# Designing a minibinder against a glutathione S-transferase-like protein

## The target and its site

The target was a glutathione S-transferase-like protein from Alteromonadaceae.

Target sequence: MSNIVLYTSPGSCSRVTAIVLEELALEFETRVVRFMKGEHKSPEFKLKNPKGKVPALIYKGQTLTENVAIITYLNQLHGQLLPATDNALDCAKQIADLCFCSATLHPLVTRIRMPGFFAGDDNAKTVQDIAFNAMDEFFHLIDNQLADQQWWYQDQWSAMDAYLFWCFWRVQGAGYPVEKFAHYCAHAQRMEQRPAVKRAIARDDEAIKILENEGLLFTPKKIIR

The starting design was an 83-residue minibinder.

Starting sequence: GEVEYMSFDLTLLDGSKYRVDFEYNDDTKTLTASLYKIDGDKETLLDKVTRKNAKKPDDDGDNDDAEELFFYLLYRDLSIPDD

Backbone model:
């Protein structure tokens, strides 16, 4: 049994790491964090990630957090997640692309999904509308990049595609009008057909079952009085 | 004026207990979520939020507005994010 453990939550950005691990054909265990019980704040989990967030990856006895860091590390070990490059600038540009997902897209994903967190529930619609408008610029940029190529790096699949797919999927589920970005839509459909992506999604489905069995899914009881 | 009541209980790892109560008023189209801390028979209201123009929860499991207010209160009062 490999000593690879991924701490995750269903639908979270940990899916990016799960896809990457599946694409590398690595064996790993998925452990769902029980956020509804405060596990992310527990002393035990804080030893894995003091920030109280997922993903947290245990690999070869080391704990690593942040999708970009995890992708970079796994690519150095296995060489299959980013195009090969022979100079520092091209390498840095690949990191810049991953950071575009983590530092530019992901904050807008969160504002689109949970706008009330940023200015209260009364202002949630306004926050979301602003985030929709800001995201349009970046989704147009991504759609244009994908217009005549299969993946972000032309016809070579990379971890950048996994991160772009998660961003797309997450805002689509939150009502962002992704349909107006035809090439990005086609990219998302190509990602969905990859066996590694299907296996990563199945892991989230199993995590949902675990949470359901423990009463940790939002299922309010109707009260009749 | 039809009013619907729903609730969800949660227990944290430290054993502390909470309940979120939901009240929908069909006449005003408002949904109110109230977070209580439960100490045996005692209940303490920690926070509440009312959303105007809310969708009525229904039998097909469409509780999107309630879920959003639930996680909003959990985030604001219990530091429980929705990833």
């Amino acid at each position: 049994m490999s000593n690879i453990v991924l701490y995750t939550s269903p639908g979270s950005c940990s899916r990016v790491t799960a896809i990457v691990l599946e694409e590398l054909a690595l064996e790993f265990e998925t452990r769902v964090v029980r956020f509804m019980k405060g596990e992310h704040k527990s002393p035990e989990f804080k030893l894995k990630n003091p920030k109280g967030k997922v993903p947290a990856l245990i690999y070869k006895g080391q704990t690593l957090t942040e999708n970009v860091a995890i992708i970079t590390y796994l690519n150095q070990l296995h060489g299959q997640l980013l195009p090969a490059t022979d100079n520092a600038l091209d390498c840095a540009k690949q990191i810049a692309d991953l950071c575009f997902c983590s530092a530019t897209l992901h904050p807008l994903v969160t504002r689109i999904r949970m706008p009330g967190f940023f200015a209260g529930d009364d202002n949630a619609k306004t926050v979301q509308d602003i985030a929709f408008n800001a995201m349009d610029e970046f989704f147009h940029l991504i759609d244009n990049q994908l217009a005549d190529q299969q993946w972000w790096y032309q016809d070579q699949w990379s971890a950048m595609d996994a991160y772009l797919f998660w961003c797309f999927w997450r805002v689509q589920g939150a009502g962002y009008p992704v349909e107006k970005f035809a090439h990005y839509c086609a990219h998302a459909q190509r990602m969905e057909q990859r066996p590694a992506v299907k296996r990563a999604i199945a892991r989230d489905d199993e995590a949902i079952k675990i949470l359901e069995n423990e009463g940790l899914l939002f299922t309010p009881k109707k009260i009749i009085r | 004026g039809e009013v619907e009541y729903m609730s969800f209980d949660l227990t944290l790892l430290d054993g502390s207990k909470y309940r979120v109560d939901f009240e929908y008023n069909d006449d005003t189209k408002t949904l109110t979520a109230s977070l209580y801390k439960i100490d045996g028979d005692k209940e303490t209201l920690l926070d509440k939020v009312t959303r105007k123009n809310a969708k009525k929860p229904d039998d097909d499991g469409d509780n999107d507005d309630a879920e959003e207010l639930f996680f909003y209160l959990l985030y604001r009062d219990l530091s429980i994010p929705d990833d």

The site included the target's helical stretch from Phe35 to Lys41, a patch from Arg113 to Asp121, and a C-terminal loop from Leu217 to Ile223. The binder's first strand ran along that loop, its helix lay against the target's Met36, Phe117 and Phe218, and its tail reached the target's Phe35, Arg113 and Arg170.

Nothing was tested in the laboratory: all structures and effects on binding were computed. Each step made several replacements in the parent sequence, meaning the best binder up to that point.

## The first strand and the helix face

Step 1 introduced M6I+L13K+F70M, and the predicted verdict was strongly destabilizing for binding. No reliable pose emerged. In the parent, Met6 had rested on the target's Pro220 and Lys222, Leu13 on its Lys37 and Glu39, and Phe70 on its Met36 and Phe218. Losing an aromatic ring, or placing a lysine beside the target's Lys37, may have been costly, but the effects could not be separated. The parent was kept.

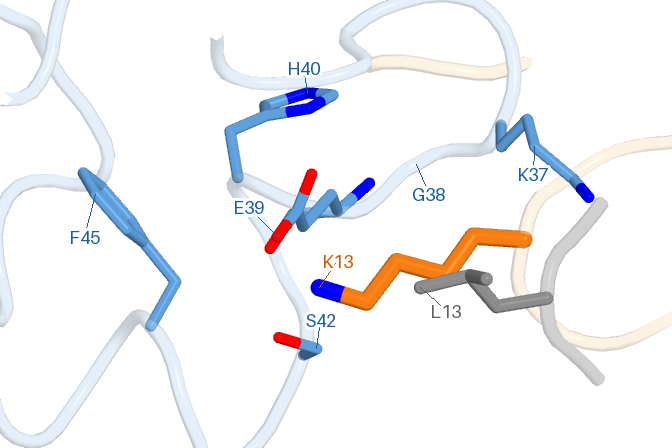
L13K, laid onto the parent's pose near the target's Lys37 and Glu39, with the old side chain gray, the new one orange and target residues blue. The close-ups each come from a single predicted structure, whose polar contacts are dashed; the text goes by what most predictions agree on, which may be fewer bonds.

Applied to the parent in step 2, F8D+F71Q+Y75Q was predicted to disfavor binding heavily. The variant could not be placed with confidence and was dropped. The binder's Phe8 had nestled among the target's Met36 and Leu217 through Pro220, Phe71 had touched target Met36 and Phe218, and Tyr75 had met target Phe117. Polar side chains are expensive to bury, so they probably suited this greasy surface poorly.

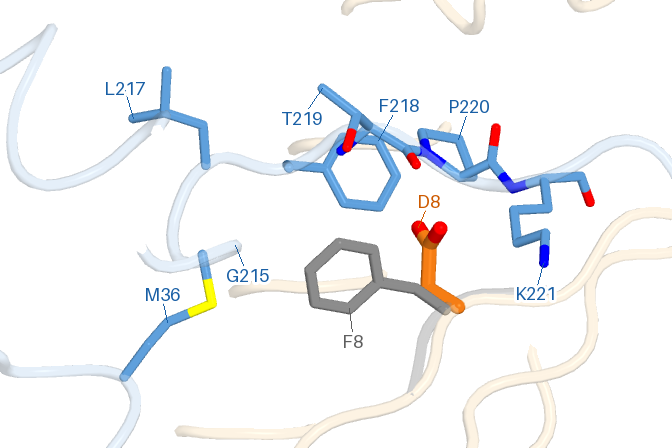
F8D, laid onto the parent's pose among the target's Met36, Leu217, Phe218 and Pro220.

In step 3, the affinity of the F8V+F71K+Y72W variant was estimated to be far lower than the parent's, and it too was discarded without a dependable pose. Valine is hydrophobic but was perhaps too short to fill the space left by Phe8, while Lys71 brought charge to a nonpolar contact. Tryptophan also added bulk where the binder's Tyr72 had lain against the target's Gly116, Gly120 and Asp121.

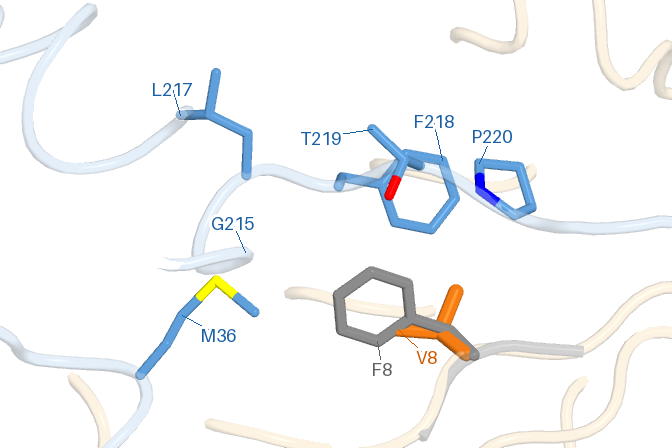
F8V, with the target's Met36, Leu217, Phe218 and Pro220.

With E4P+Y5S+A66V in step 4, the modelled association seemed to deteriorate sharply. No trustworthy complex was obtained, and the parent stayed. Its Glu4 had formed a salt bridge with the target's Lys222, Tyr5 had paired backbone to backbone with target Ile223, and Ala66 had touched target Phe218. Proline carries no charge and fits strands badly, so it may have disturbed both the salt bridge and the neighboring pairing.

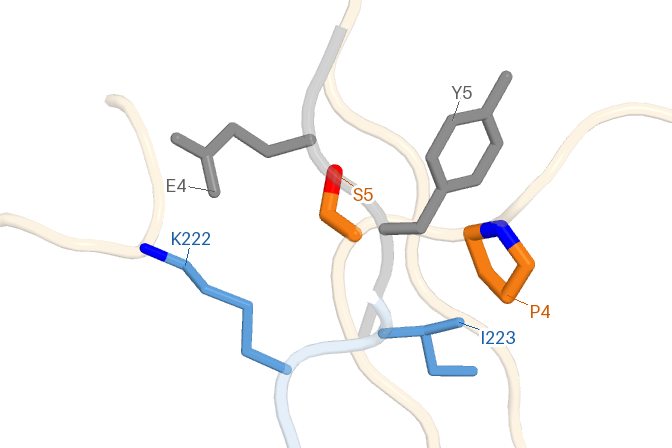
E4P+Y5S, laid onto the parent's pose beside the target's Lys222 and Ile223.

## The helix and the adjoining loops

Step 5 made T50N+Y72L+I80V, computed to be strongly destabilizing for binding. The binder's Asn50 gained a hydrogen bond involving backbone with the target's Asp121, which threonine had only grazed. However, Leu72 left target Gly120 and Asp121 for Phe117, and Val80 kept target Phe35 while losing Met36 and His40. The salt bridges from binder Arg51 to target Asp121 and from binder Asp59 to target Lys222 also disappeared. These losses apparently outweighed the gains, and the variant was rejected.

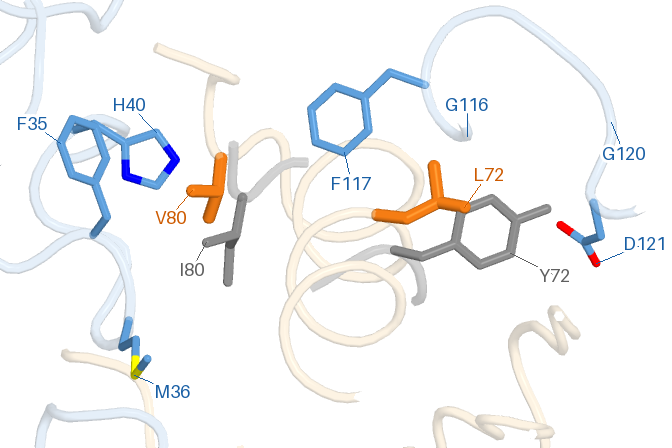
Y72L+I80V, with the target's Phe35, Met36, His40, Gly116, Phe117 and Asp121.

In step 6, L12I+L78S was predicted to disfavor binding severely. It gave no credible pose and was set aside. The binder's Leu12 had leaned on the target's Lys37, and Leu78 had bonded through its backbone to target Lys41. Serine could in principle make the same bond, so the contacts did not readily explain the result.

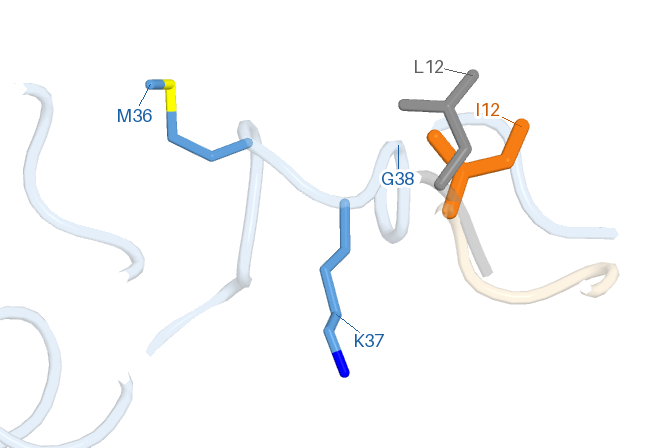
L12I, beside the target's Met36, Lys37 and Gly38.

The affinity of the L12R+A66M+D83N variant in step 7 was estimated to be higher than the parent's. The binder's Arg12 still lay against the target's Lys37 and added a hydrogen bond to the backbone of Met36. Met66 extended beyond alanine's contact with target Phe218 to reach Pro220. Asn83 exchanged contact with target Ser12 for a hydrogen bond to Ser9, while retaining Phe35 and the backbone bond to Arg170.

The binder's Leu10 also came against target Met36, although Leu78 lost its bond to target Lys41 and Ile80 left target His40. Longer reach and added hydrogen bonds plausibly helped, but no single replacement could be credited. All three were carried forward into the new parent sequence.

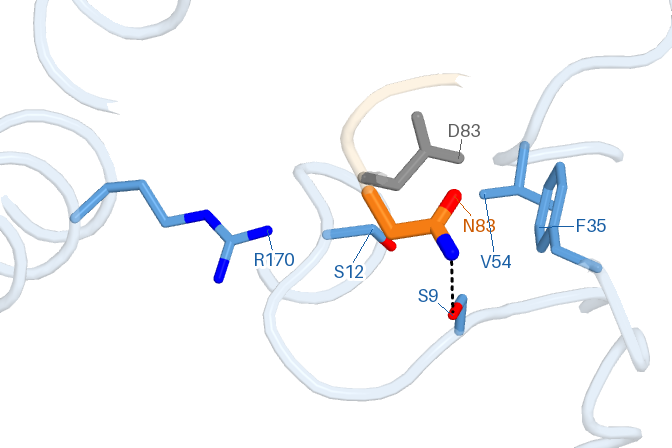
D83N, with the target's Ser9, Ser12, Phe35 and Arg170.

With E67Q+Y75W+D82P in step 8, the predicted association seemed to weaken, so the parent stood. The binder's Gln67 and Trp75 preserved the contacts with target Phe218 and Phe117, respectively. Pro82 kept target Met114 and gained Phe117, but could not reproduce aspartate's salt bridge with Arg113. The binder's Arg12 also lost its hydrogen bond to target Met36. The added packing may not have repaid these polar losses.

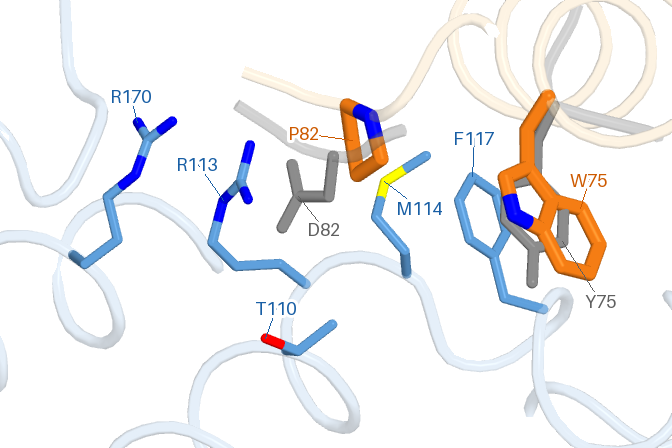
D82P+Y75W, with the target's Arg113, Met114 and Phe117.

## Around the target's Met36 and C-terminal loop

Step 9 combined F22I+E67Y+F71I, and the computed verdict was destabilizing for binding. The binder's Ile22 and Tyr67 both remained on the target's Phe218, with Tyr67 also reaching Met114. Ile71 moved from target Met36 and Phe218 to Met114 and Phe117. Meanwhile, binder Met6 and Phe8 both lost target Pro220, and Phe8 lost Thr219 as well. A looser hold on the target's loop was a plausible cause, and the replacements were not retained.

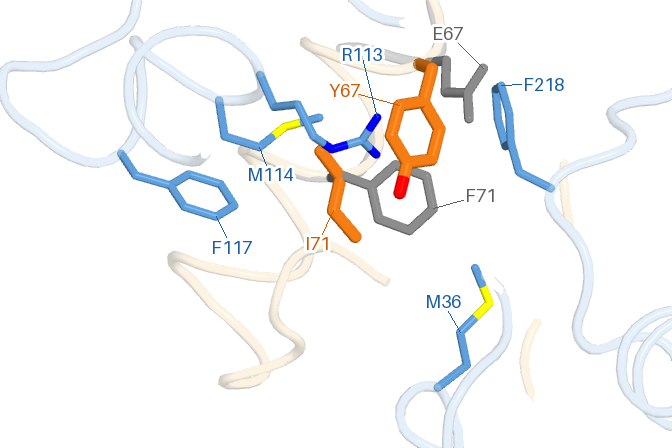
F71I+E67Y, with the target's Met36, Met114, Phe117 and Phe218.

Applied in step 10, M6L+S7D+L10H was expected to disfavor binding greatly, and it was dropped. The binder's Leu6 matched methionine's contacts with target Pro220 through Lys222, Asp7 preserved the backbone pairing with target Lys221, and His10 added a hydrogen bond to the backbone of target Met36. Yet the pose shifted: binder Phe71 left target Phe218, Tyr75 left target Phe117, and Arg12 lost its bond to target Met36. New hydrogen bonds can evidently accompany a poorer predicted fit overall.

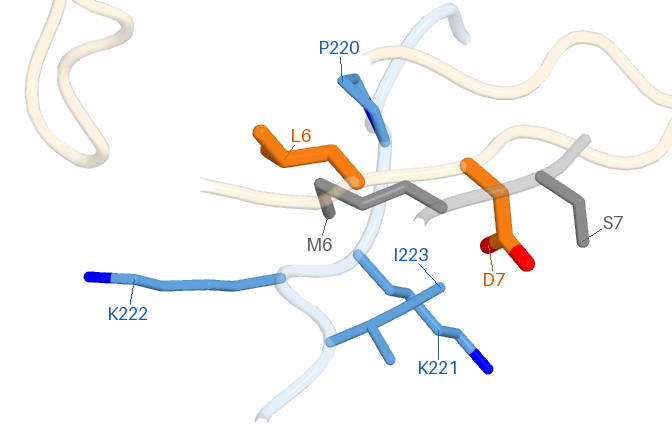
M6L+S7D, along the target's Pro220, Lys221, Lys222 and Ile223.

In step 11, the affinity of L13E+F22Y+E67D was estimated to be far below the parent's. The variant had no reliable pose and went no further. A charge replaced the binder's Leu13, which had paired with the backbone of target Lys37 and packed against Lys37 and Glu39. The binder's Phe22 and Glu67, both on target Phe218, gave way to a more polar ring and a shorter acid. Since lysine at position 13 had also accompanied a lost pose, nonpolar packing there may matter more than charge pairing.

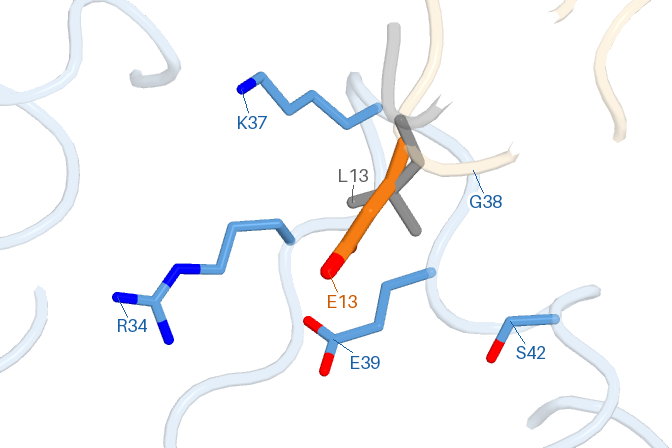
L13E, near the target's Arg34, Lys37 and Glu39.

With M6L+F71L in step 12, the modelled association seemed to hold, and the parent was left unchanged. The binder's Leu6 again kept methionine's contacts, while Leu71 traded target Met36 and Phe218 for Met114. Binder Asp82 also picked up target Phe117. Leucine thus appeared tolerable at both positions, which pointed toward S7D or L10H as the likelier trouble in step 10.

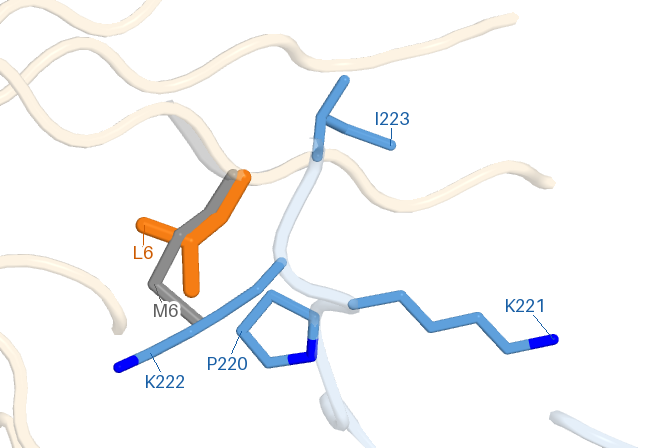
M6L, against the target's Pro220, Lys221 and Lys222.

Step 13 introduced M6Y+F71W, predicted to be stabilizing for binding. The binder's Tyr6 lay on the target's Lys221 and Lys222 but gave up Pro220, and Trp71 kept target Met36 but gave up Phe218. Binder Tyr72 gained a hydrogen bond to the backbone of target Asp121, Glu4 packed against target Lys222, and Tyr5 lost its packing on target Ile223. Broad aromatic faces suit methionine and the hydrocarbon stems of lysines, which may explain the gain, though neither replacement was tested alone. Both joined the parent sequence.

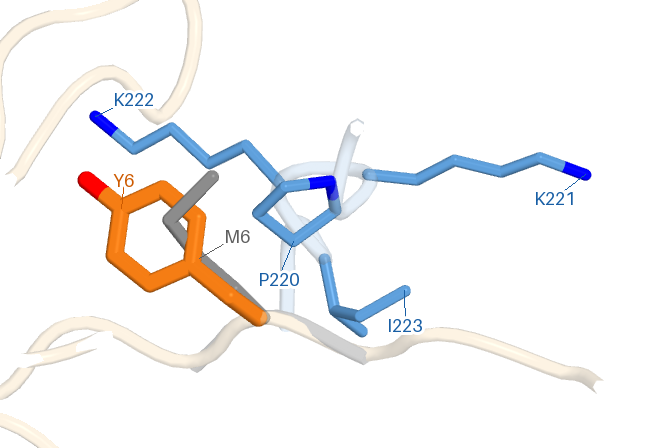
M6Y, against the target's Pro220, Lys221 and Lys222.

## The helix, strand edge and tail

In step 14, E68Y+Y75H was computed to be binding-neutral and was not adopted. The binder's Glu68 had made no lasting contact, whereas Tyr68 touched the target's Met114 and Pro115 and hydrogen-bonded to the backbone of Gly116. His75 stayed on target Phe117, as tyrosine had. The extra contacts brought no clear net benefit.

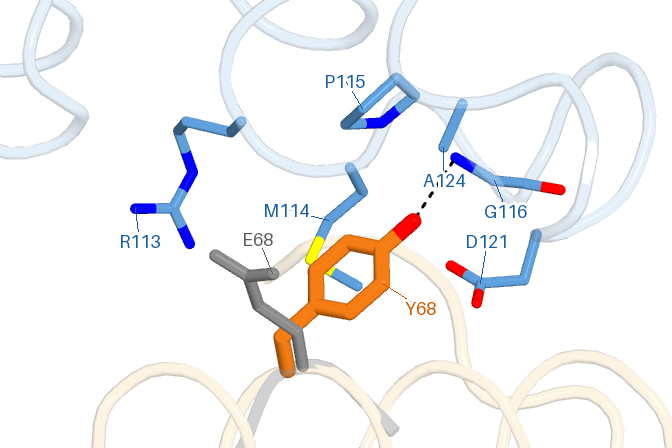
E68Y, with the target's Met114, Pro115 and Gly116.

The affinity of S7V+Y75H in step 15 was estimated to be close to the parent's, so the parent remained. Like serine, the binder's Val7 paired with the backbone of target Lys221 and touched Ile223, consistent with a main-chain role. His75 again met target Phe117, and its presence in both neutral variants suggested that a smaller ring sufficed there.

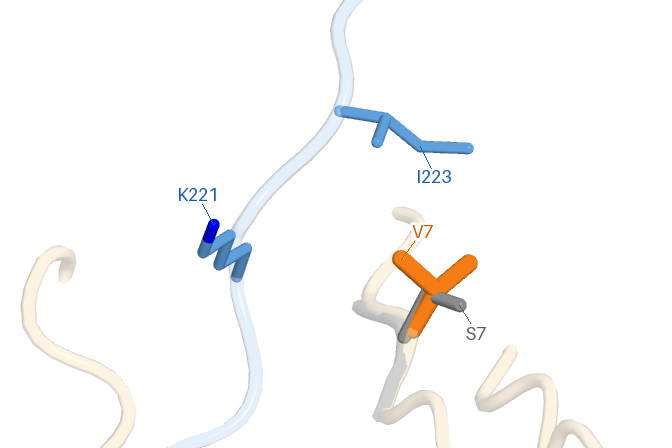
S7V, beside the target's Lys221 and Ile223.

With F70Y+I80L in step 16, the predicted association seemed to deteriorate, and the variant was rejected. The binder's Tyr70 retained the target's Met36 and Phe218 but brought a hydroxyl into nonpolar surroundings. Leu80 kept target Phe35 and lost Met36, as valine had, while binder Tyr72 gained target Phe117. Either the hydroxyl or the altered branching at position 80 could have been responsible.

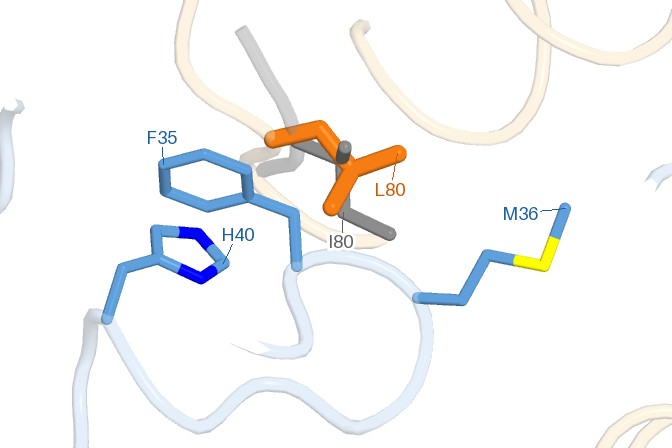
I80L, with the target's Phe35, Met36 and His40.

## What the target wants from a binder

The best design was the step 13 variant, carrying M6Y+L12R+A66M+F71W+D83N. It was predicted to bind better than the start, with a confidently modelled interface.

Final sequence: GEVEYYSFDLTRLDGSKYRVDFEYNDDTKTLTASLYKIDGDKETLLDKVTRKNAKKPDDDGDNDDMEELFWYLLYRDLSIPDN

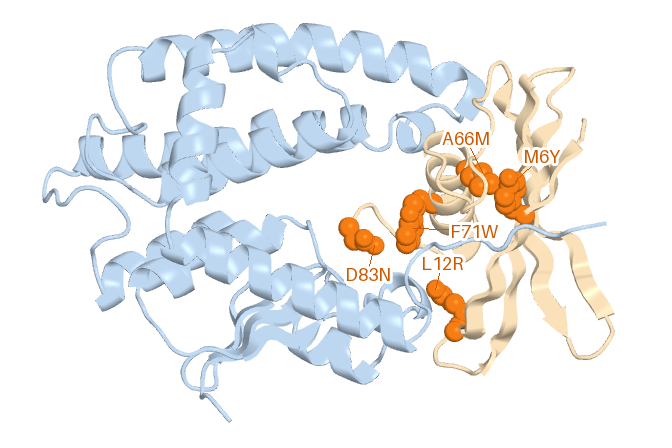
The whole final complex, with the target pale blue, the binder pale orange and side chains that differ from the start as orange spheres.

The predictions favored a hydrophobic center around the target's Met36 and Phe218, supplied by the binder's Phe8, Leu10, Phe22, Met66, Phe70, Trp71 and Ile80. They also favored a strand pairing through binder positions 5 and 7 with the target's Ile223 and Lys221, with an aromatic ring at position 6 against the target's lysines. Near target Lys37, the preferred binder had a long Arg12 and a nonpolar Leu13.

Around that center, the predictions favored binder Tyr72 against target Gly116, Gly120 and Asp121, a ring at position 75 on target Phe117, and Asn83 by target Phe35 and Arg170. The best design also kept salt bridges from binder Arg51, Asp59 and Asp82 to target Asp121, Lys222 and Arg113, respectively.

Because replacements came in groups, the cautions were inferences. The predictions argued against small or polar residues at binder position 8, charges at 13, strongly polar residues at 71, proline at 4 or 82, and reshaping Ile80. Added contacts did not reliably improve predicted binding, especially when established packing or salt bridges were lost alongside them.